# Weighing swaps in a minibinder against a phasin protein

The target is a phasin domain-containing protein from Paraburkholderia.

Target sequence: MIAQVPEQFIAAQKAGMDALFGFLNTAYPGFEKLVDLNIQAARASLFENQAVLSGAVSAKDSQSLLELQTRQNEATTEKAQAYWRHVNEIVTETSSQLLAQSQKQVSEYVRESQALADNLGKNAPLQSGTFAAFWSKGLEAMRDAGTAFQQQAMGTAKEAVEVVDIAGKPVVTAKA

Starting binder: REELLAAAKFLRDQSKEREAAILRAARDADPGDFPSNFFFFDFYGQNRFTRGTLELLIEELSN

All structures and outcomes here are computed by a model, so they are plausible but untested by experiment.

## Variant 1

Problem: How does the starting binder respond to the loop swap D33S?

Solution: The calculation strongly disfavors it. Binder D33 rests against target Q152, whereas the serine version cannot be placed reliably on the target. Aspartate's charge or shape may help organize this loop.

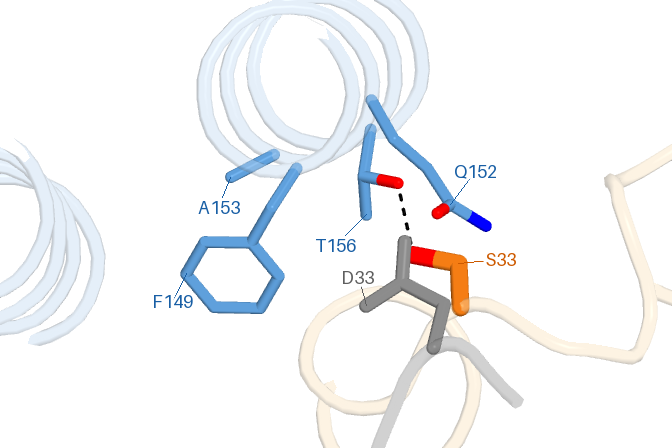
D33S beside target Q152 and T156, with the old side chain gray, the new one orange and target residues blue. Throughout, dashed lines are the polar contacts of just the one model drawn; the text counts only contacts that most of the models share.

## Variant 2

Problem: What does Q46N do in the binder's second helix?

Solution: It is predicted to impair binding. Glutamine hydrogen-bonds to target E48 and K79, while asparagine bonds to S45 instead, probably because of its shorter reach. Binder P35 also loses its packing against target Y83.

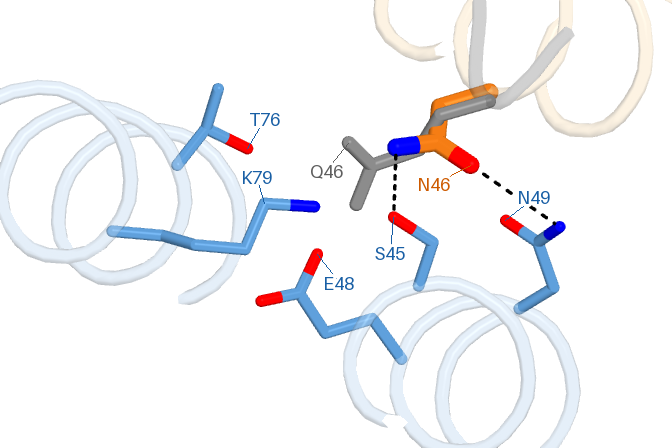
Q46N among target S45, E48 and K79.

## Variant 3

Problem: What follows from pairing A25G in the first helix with F49D in the second?

Solution: Predicted binding diminishes sharply. Binder A25 only grazes target E159, and binder F49 lies against target N49 and L53. The variant has no dependable bound structure. Glycine may loosen its helix, or aspartate may suit the neighboring leucine poorly.

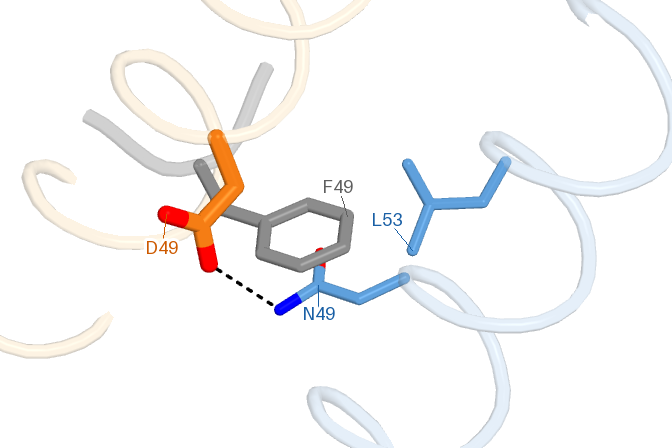
F49D next to target N49 and L53.

## Variant 4

Problem: How does glycine fare in the binder's loop, as D33G?

Solution: It is heavily disfavored by the calculation. The arrangement with binder D33 against target Q152 gives way to an uncertain one. As with serine, the loop seems to miss something aspartate supplies.

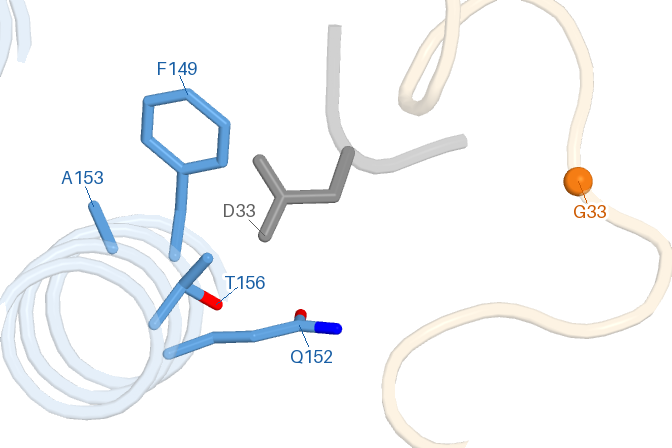
D33G, overlaid on the earlier design's pose, near target Q152 and T156.

## Variant 5

Problem: What happens with F34L and Q46Y, both in the second helix?

Solution: The pair is predicted to impair binding severely. Binder F34 normally meets target F31, L34 and V35, and binder Q46 bonds to target E48 and K79. No clear binding mode remains. Leucine may underfill the hydrophobic patch, or tyrosine may crowd the polar site.

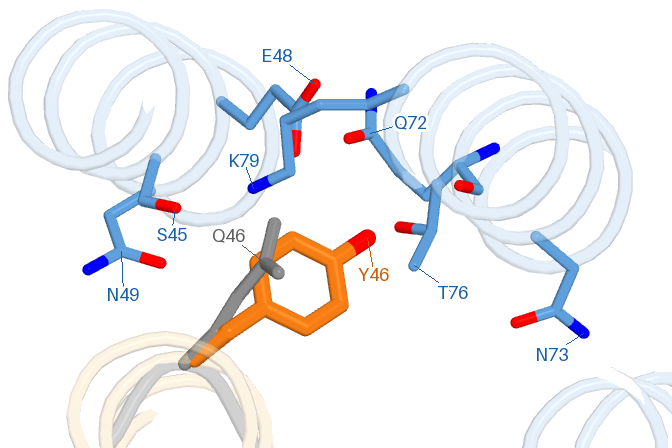
Q46Y, overlaid on the earlier design's pose, near target E48, T76 and K79.

## Variant 6

Problem: What is the effect of S36A, early in the second helix?

Solution: It is predicted to improve binding, and becomes the running best. Serine's hydrogen bond to target T156 disappears, and alanine only brushes W84 and T156. Binder F34 also loses contact with target V35. These contacts do not explain the gain, though alanine's preference for helices might.

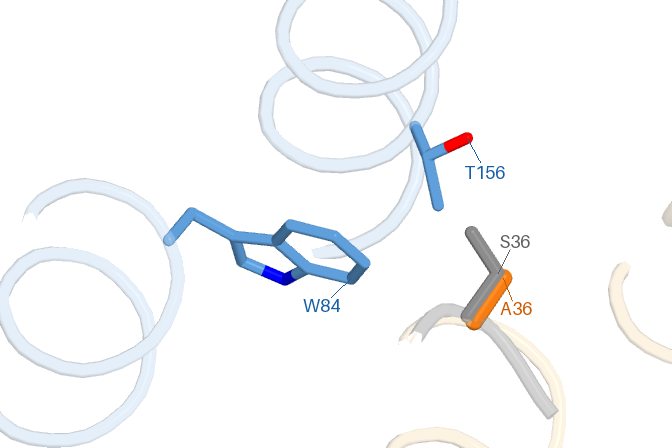
S36A beside target W84 and T156.

## Variant 7

Problem: With A36 in place, how do K9F and F43L fare?

Solution: The calculation strongly disfavors them. Binder K9, in the first helix, has no lasting target contact, while F43, in the second, sits against target T76, V163 and V164. The variant's placement is unreliable, so contacts cannot show which swap matters.

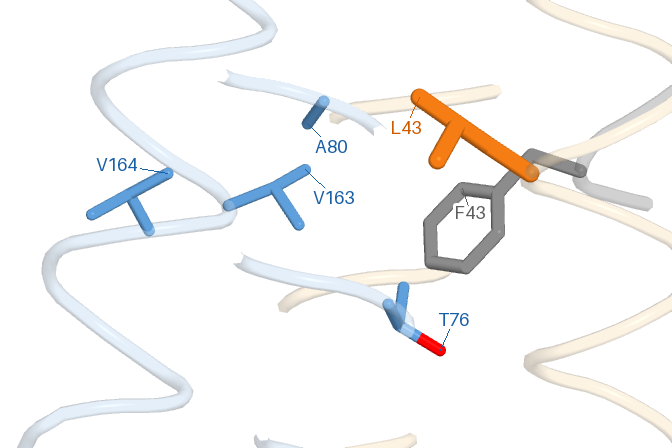
F43L near target T76, V163 and V164.

## Variant 8

Problem: What comes of the second-helix swaps D42L and F49M?

Solution: They are predicted to diminish binding greatly. Binder D42 hydrogen-bonds to target S45 and forms a salt bridge with K79, while binder F49 covers target N49 and L53. No convincing complex emerges. Leucine cannot make aspartate's polar links, a plausible cause that this pair does not isolate.

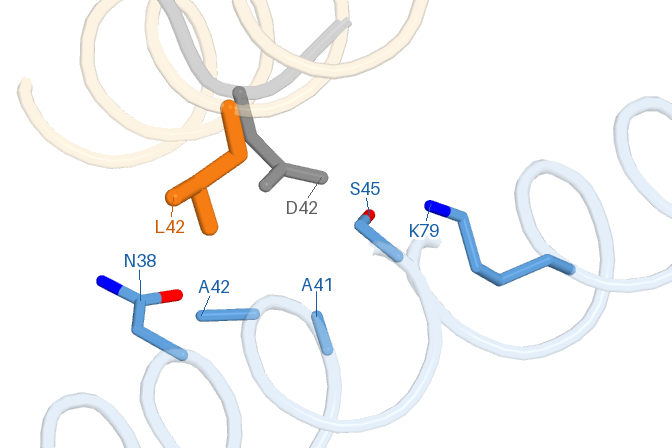
D42L, overlaid on the earlier design's pose, near target S45 and K79.

## Variant 9

Problem: How does D33T combine with F43Y?

Solution: Predicted binding is badly impaired. In the running best, binder D33 hydrogen-bonds to target T156, and binder F43 touches target T76, V163 and V164. The variant finds no trustworthy fit. Threonine may disturb the loop, or tyrosine's hydroxyl may sit poorly beside the valines.

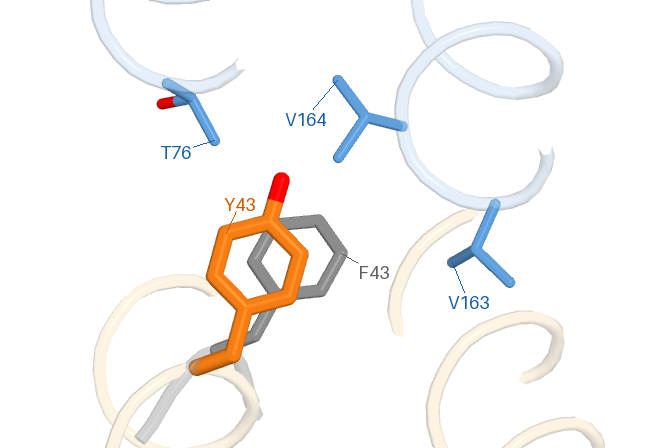
F43Y, overlaid on the earlier design's pose, near target T76, V163 and V164.

## Variant 10

Problem: What do two tyrosines in the second helix, F40Y and L54Y, do?

Solution: They are predicted to boost binding, and both join the running best. Binder Y40 keeps phenylalanine's contact with target A160 but drops T156. Binder Y54 retains target L65 and adds packing and a hydrogen bond with Q69. That added reach may explain the gain, although neither swap is tested alone.

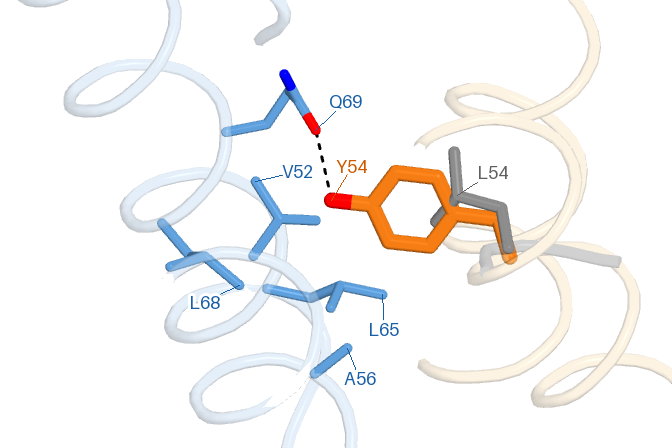
L54Y beside target L65 and Q69.

## Variant 11

Problem: How does F38K change the second helix's fit?

Solution: The swap is strongly disfavored by the calculation. Binder F38 nestles against target N38, A41 and Y83, and with lysine the model cannot settle on a complex. A flexible, charged chain probably replaces the ring's packing poorly.

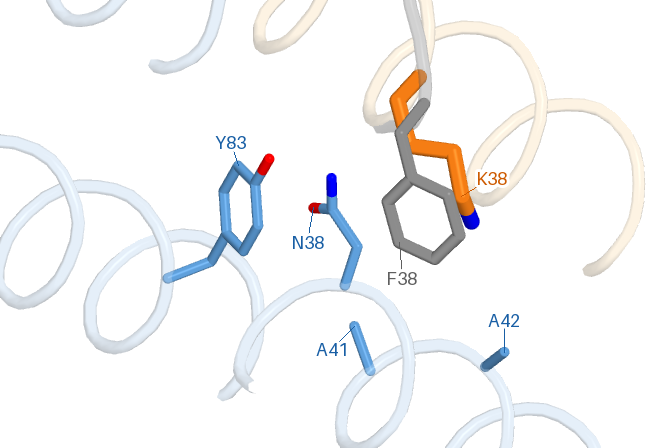
F38K among target N38, A41 and Y83.

## Variant 12

Problem: What is the result of F39Q with F49H?

Solution: The pair is predicted to diminish binding steeply. Binder F39 contacts target A80, Y83, W84, A160 and V164, while binder F49 meets target N49 and L53. The new interface is uncertain. Polar glutamine in a hydrophobic pocket is a likely cause, but histidine may contribute.

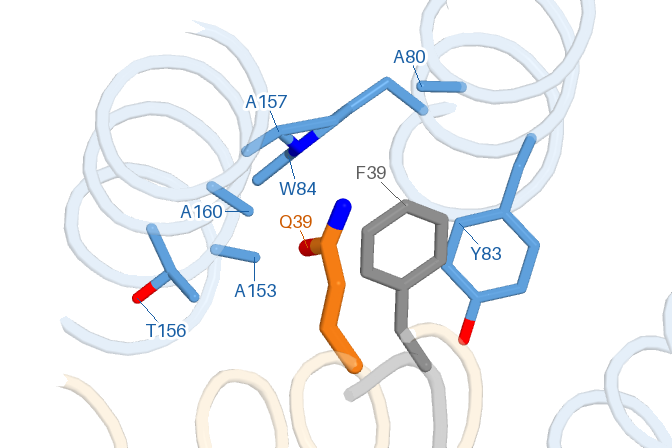
F39Q among target A80, Y83, W84 and A160.

## Variant 13

Problem: What happens when A36S restores serine alongside Q46R?

Solution: The calculation heavily disfavors the combination. Binder residue 36 trades packing on target W84 for contact and a hydrogen bond with T156. Binder Q46 bonds here to target E48 and T76, whereas arginine forms a salt bridge with E48 and bonds to S45 and T76. Binder D30 gains contact with target Q152, but binder D42 loses its salt bridge to target K79. That loss and the returning serine may outweigh the new links.

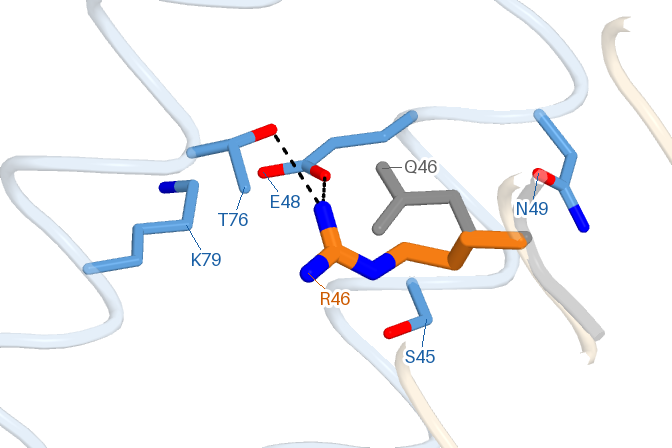
Q46R among target S45, E48, T76 and K79.

## Variant 14

Problem: How does F43L fare with the first-helix swap D28R?

Solution: Predicted binding improves, and both swaps enter the running best. Binder D28 has no stable partner, but arginine forms a salt bridge with target E159. Binder L43 only skims target T76, V163 and V164, where phenylalanine packs. The charge pair plausibly drives the gain. Both the accompanying swap and the background differ from variant 7, so leucine's own effect is unresolved.

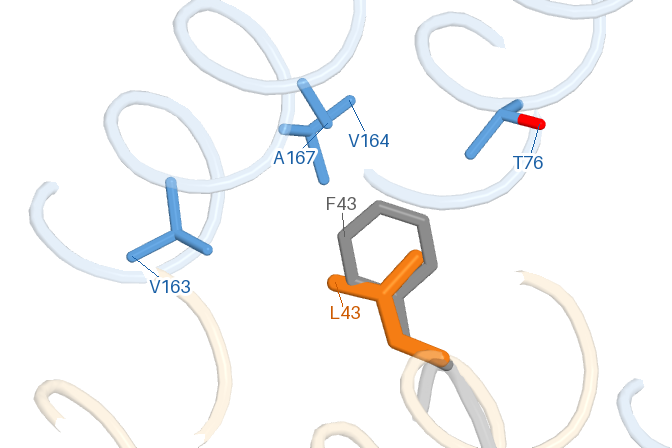
F43L near target T76, V163, V164 and A167.

## Variant 15

Problem: What do the second-helix swaps F38Y and L57Y bring?

Solution: They are predicted to impair binding. Binder Y38 still touches target N38 and bonds to its backbone, but loses A41 and Y83. Binder Y57 keeps target L65, adding A56 and a bond to the A59 backbone. Binder D30 also bonds to target Q152. The lost ring packing may cost more than these additions return.

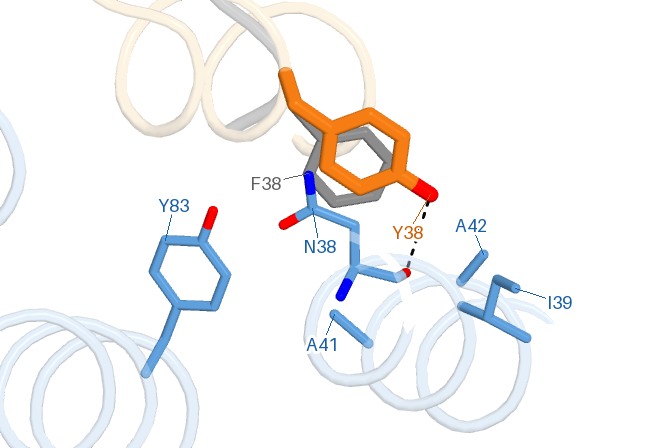
F38Y among target N38, A41 and Y83.

## Variant 16

Problem: What does F49N do on its own?

Solution: Predicted binding is essentially unchanged, so the running best stands. Asparagine gives up target L53 but stays against target N49 and hydrogen-bonds to its backbone, perhaps an even trade.

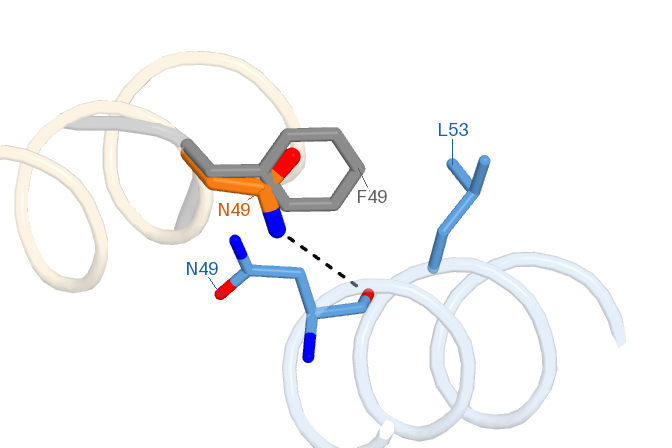
F49N beside target N49 and L53.

## Variant 17

Problem: How does Q14E in the first helix combine with F49M?

Solution: The calculation neither favors nor disfavors the pair, and it is not kept. Binder residue 14 grazes target V171 either way, and methionine keeps target N49 but not L53. Binder Q46 and T50 gain contacts with target S45 and Q72, respectively, while binder F34 and T53 lose target V35 and V52. These shifts may cancel.

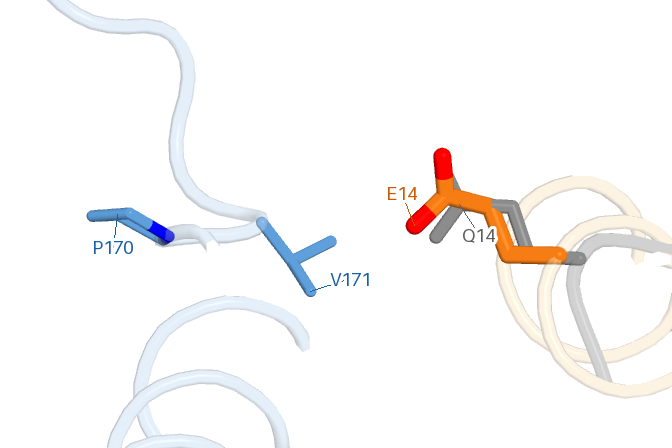
Q14E near target P170 and V171.

## Variant 18

Problem: What is the effect of F49S?

Solution: It leaves predicted binding about level, and the running best stays. Serine touches target N49 without reaching L53, suggesting that the ring's contact with that leucine is dispensable in this design.

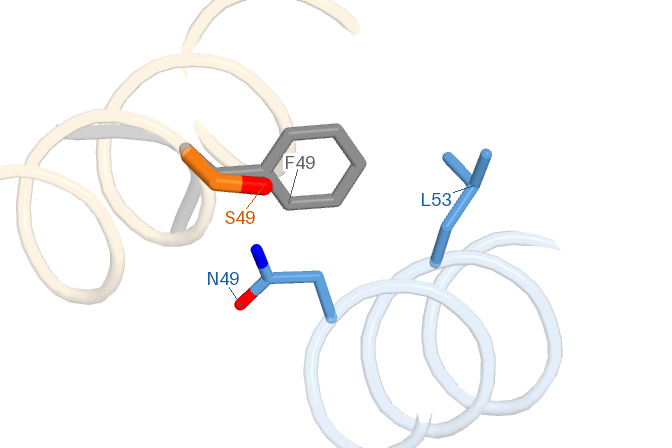
F49S next to target N49 and L53.

## Variant 19

Problem: What happens when L4A, early in the first helix, accompanies F49N?

Solution: The calculation shows no clear preference, so neither swap is carried forward. Alanine keeps target D61 but loses L65, as binder Y54 also does. Asparagine again exchanges target L53 for a bond to the target N49 backbone. Some loss of packing around target L65 appears tolerable.

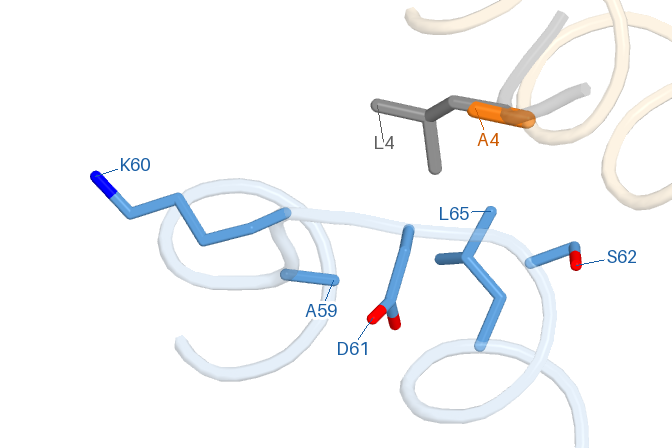
L4A near target D61, S62 and L65.

## The overall best

Variant 14 is the overall best, carrying D28R, S36A, F40Y, F43L and L54Y. The calculation strongly favors it over the start and models its interface with confidence.

Final binder: REELLAAAKFLRDQSKEREAAILRAARRADPGDFPANFFYFDLYGQNRFTRGTYELLIEELSN

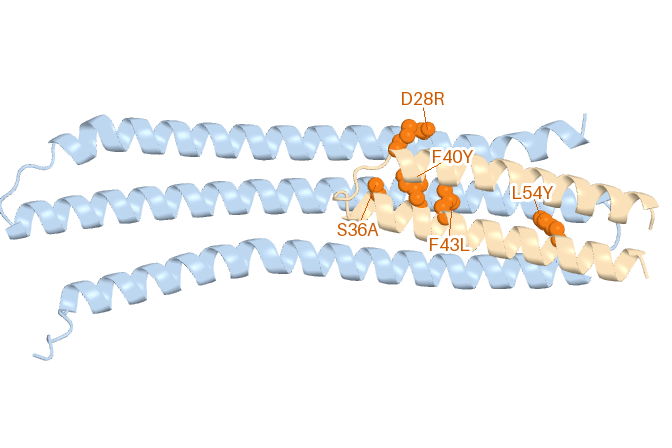
The whole final complex, with the target pale blue, the binder pale orange and side chains that differ from the start as orange spheres.

## What this target wants from a binder

The predictions favor a hydrophobic anchor at the start of the binder's second helix. Binder F34, P35, F38 and F39 cover a surface that includes target F31, L34, Y83 and W84, and alanine is preferred to serine at binder position 36.

The favored polar residues are binder D33 near target T156, binder D42 against target S45 and K79, and binder Q46 near target K79. Arginine at binder position 28, facing target E159, and tyrosine at 54, reaching target Q69, are also favored, though only as tested with L43 and Y40, respectively. Binder position 49 is permissive in the final design, accepting asparagine or serine.

Single swaps argue against serine or glycine at binder position 33, lysine at 38 and asparagine at 46. Paired swaps suggest, less directly, leaving binder F34, F39 and D42 alone and avoiding bulky residues at 46. Extra hydrogen bonds do not reliably improve predicted binding when ring packing or an existing salt bridge is lost.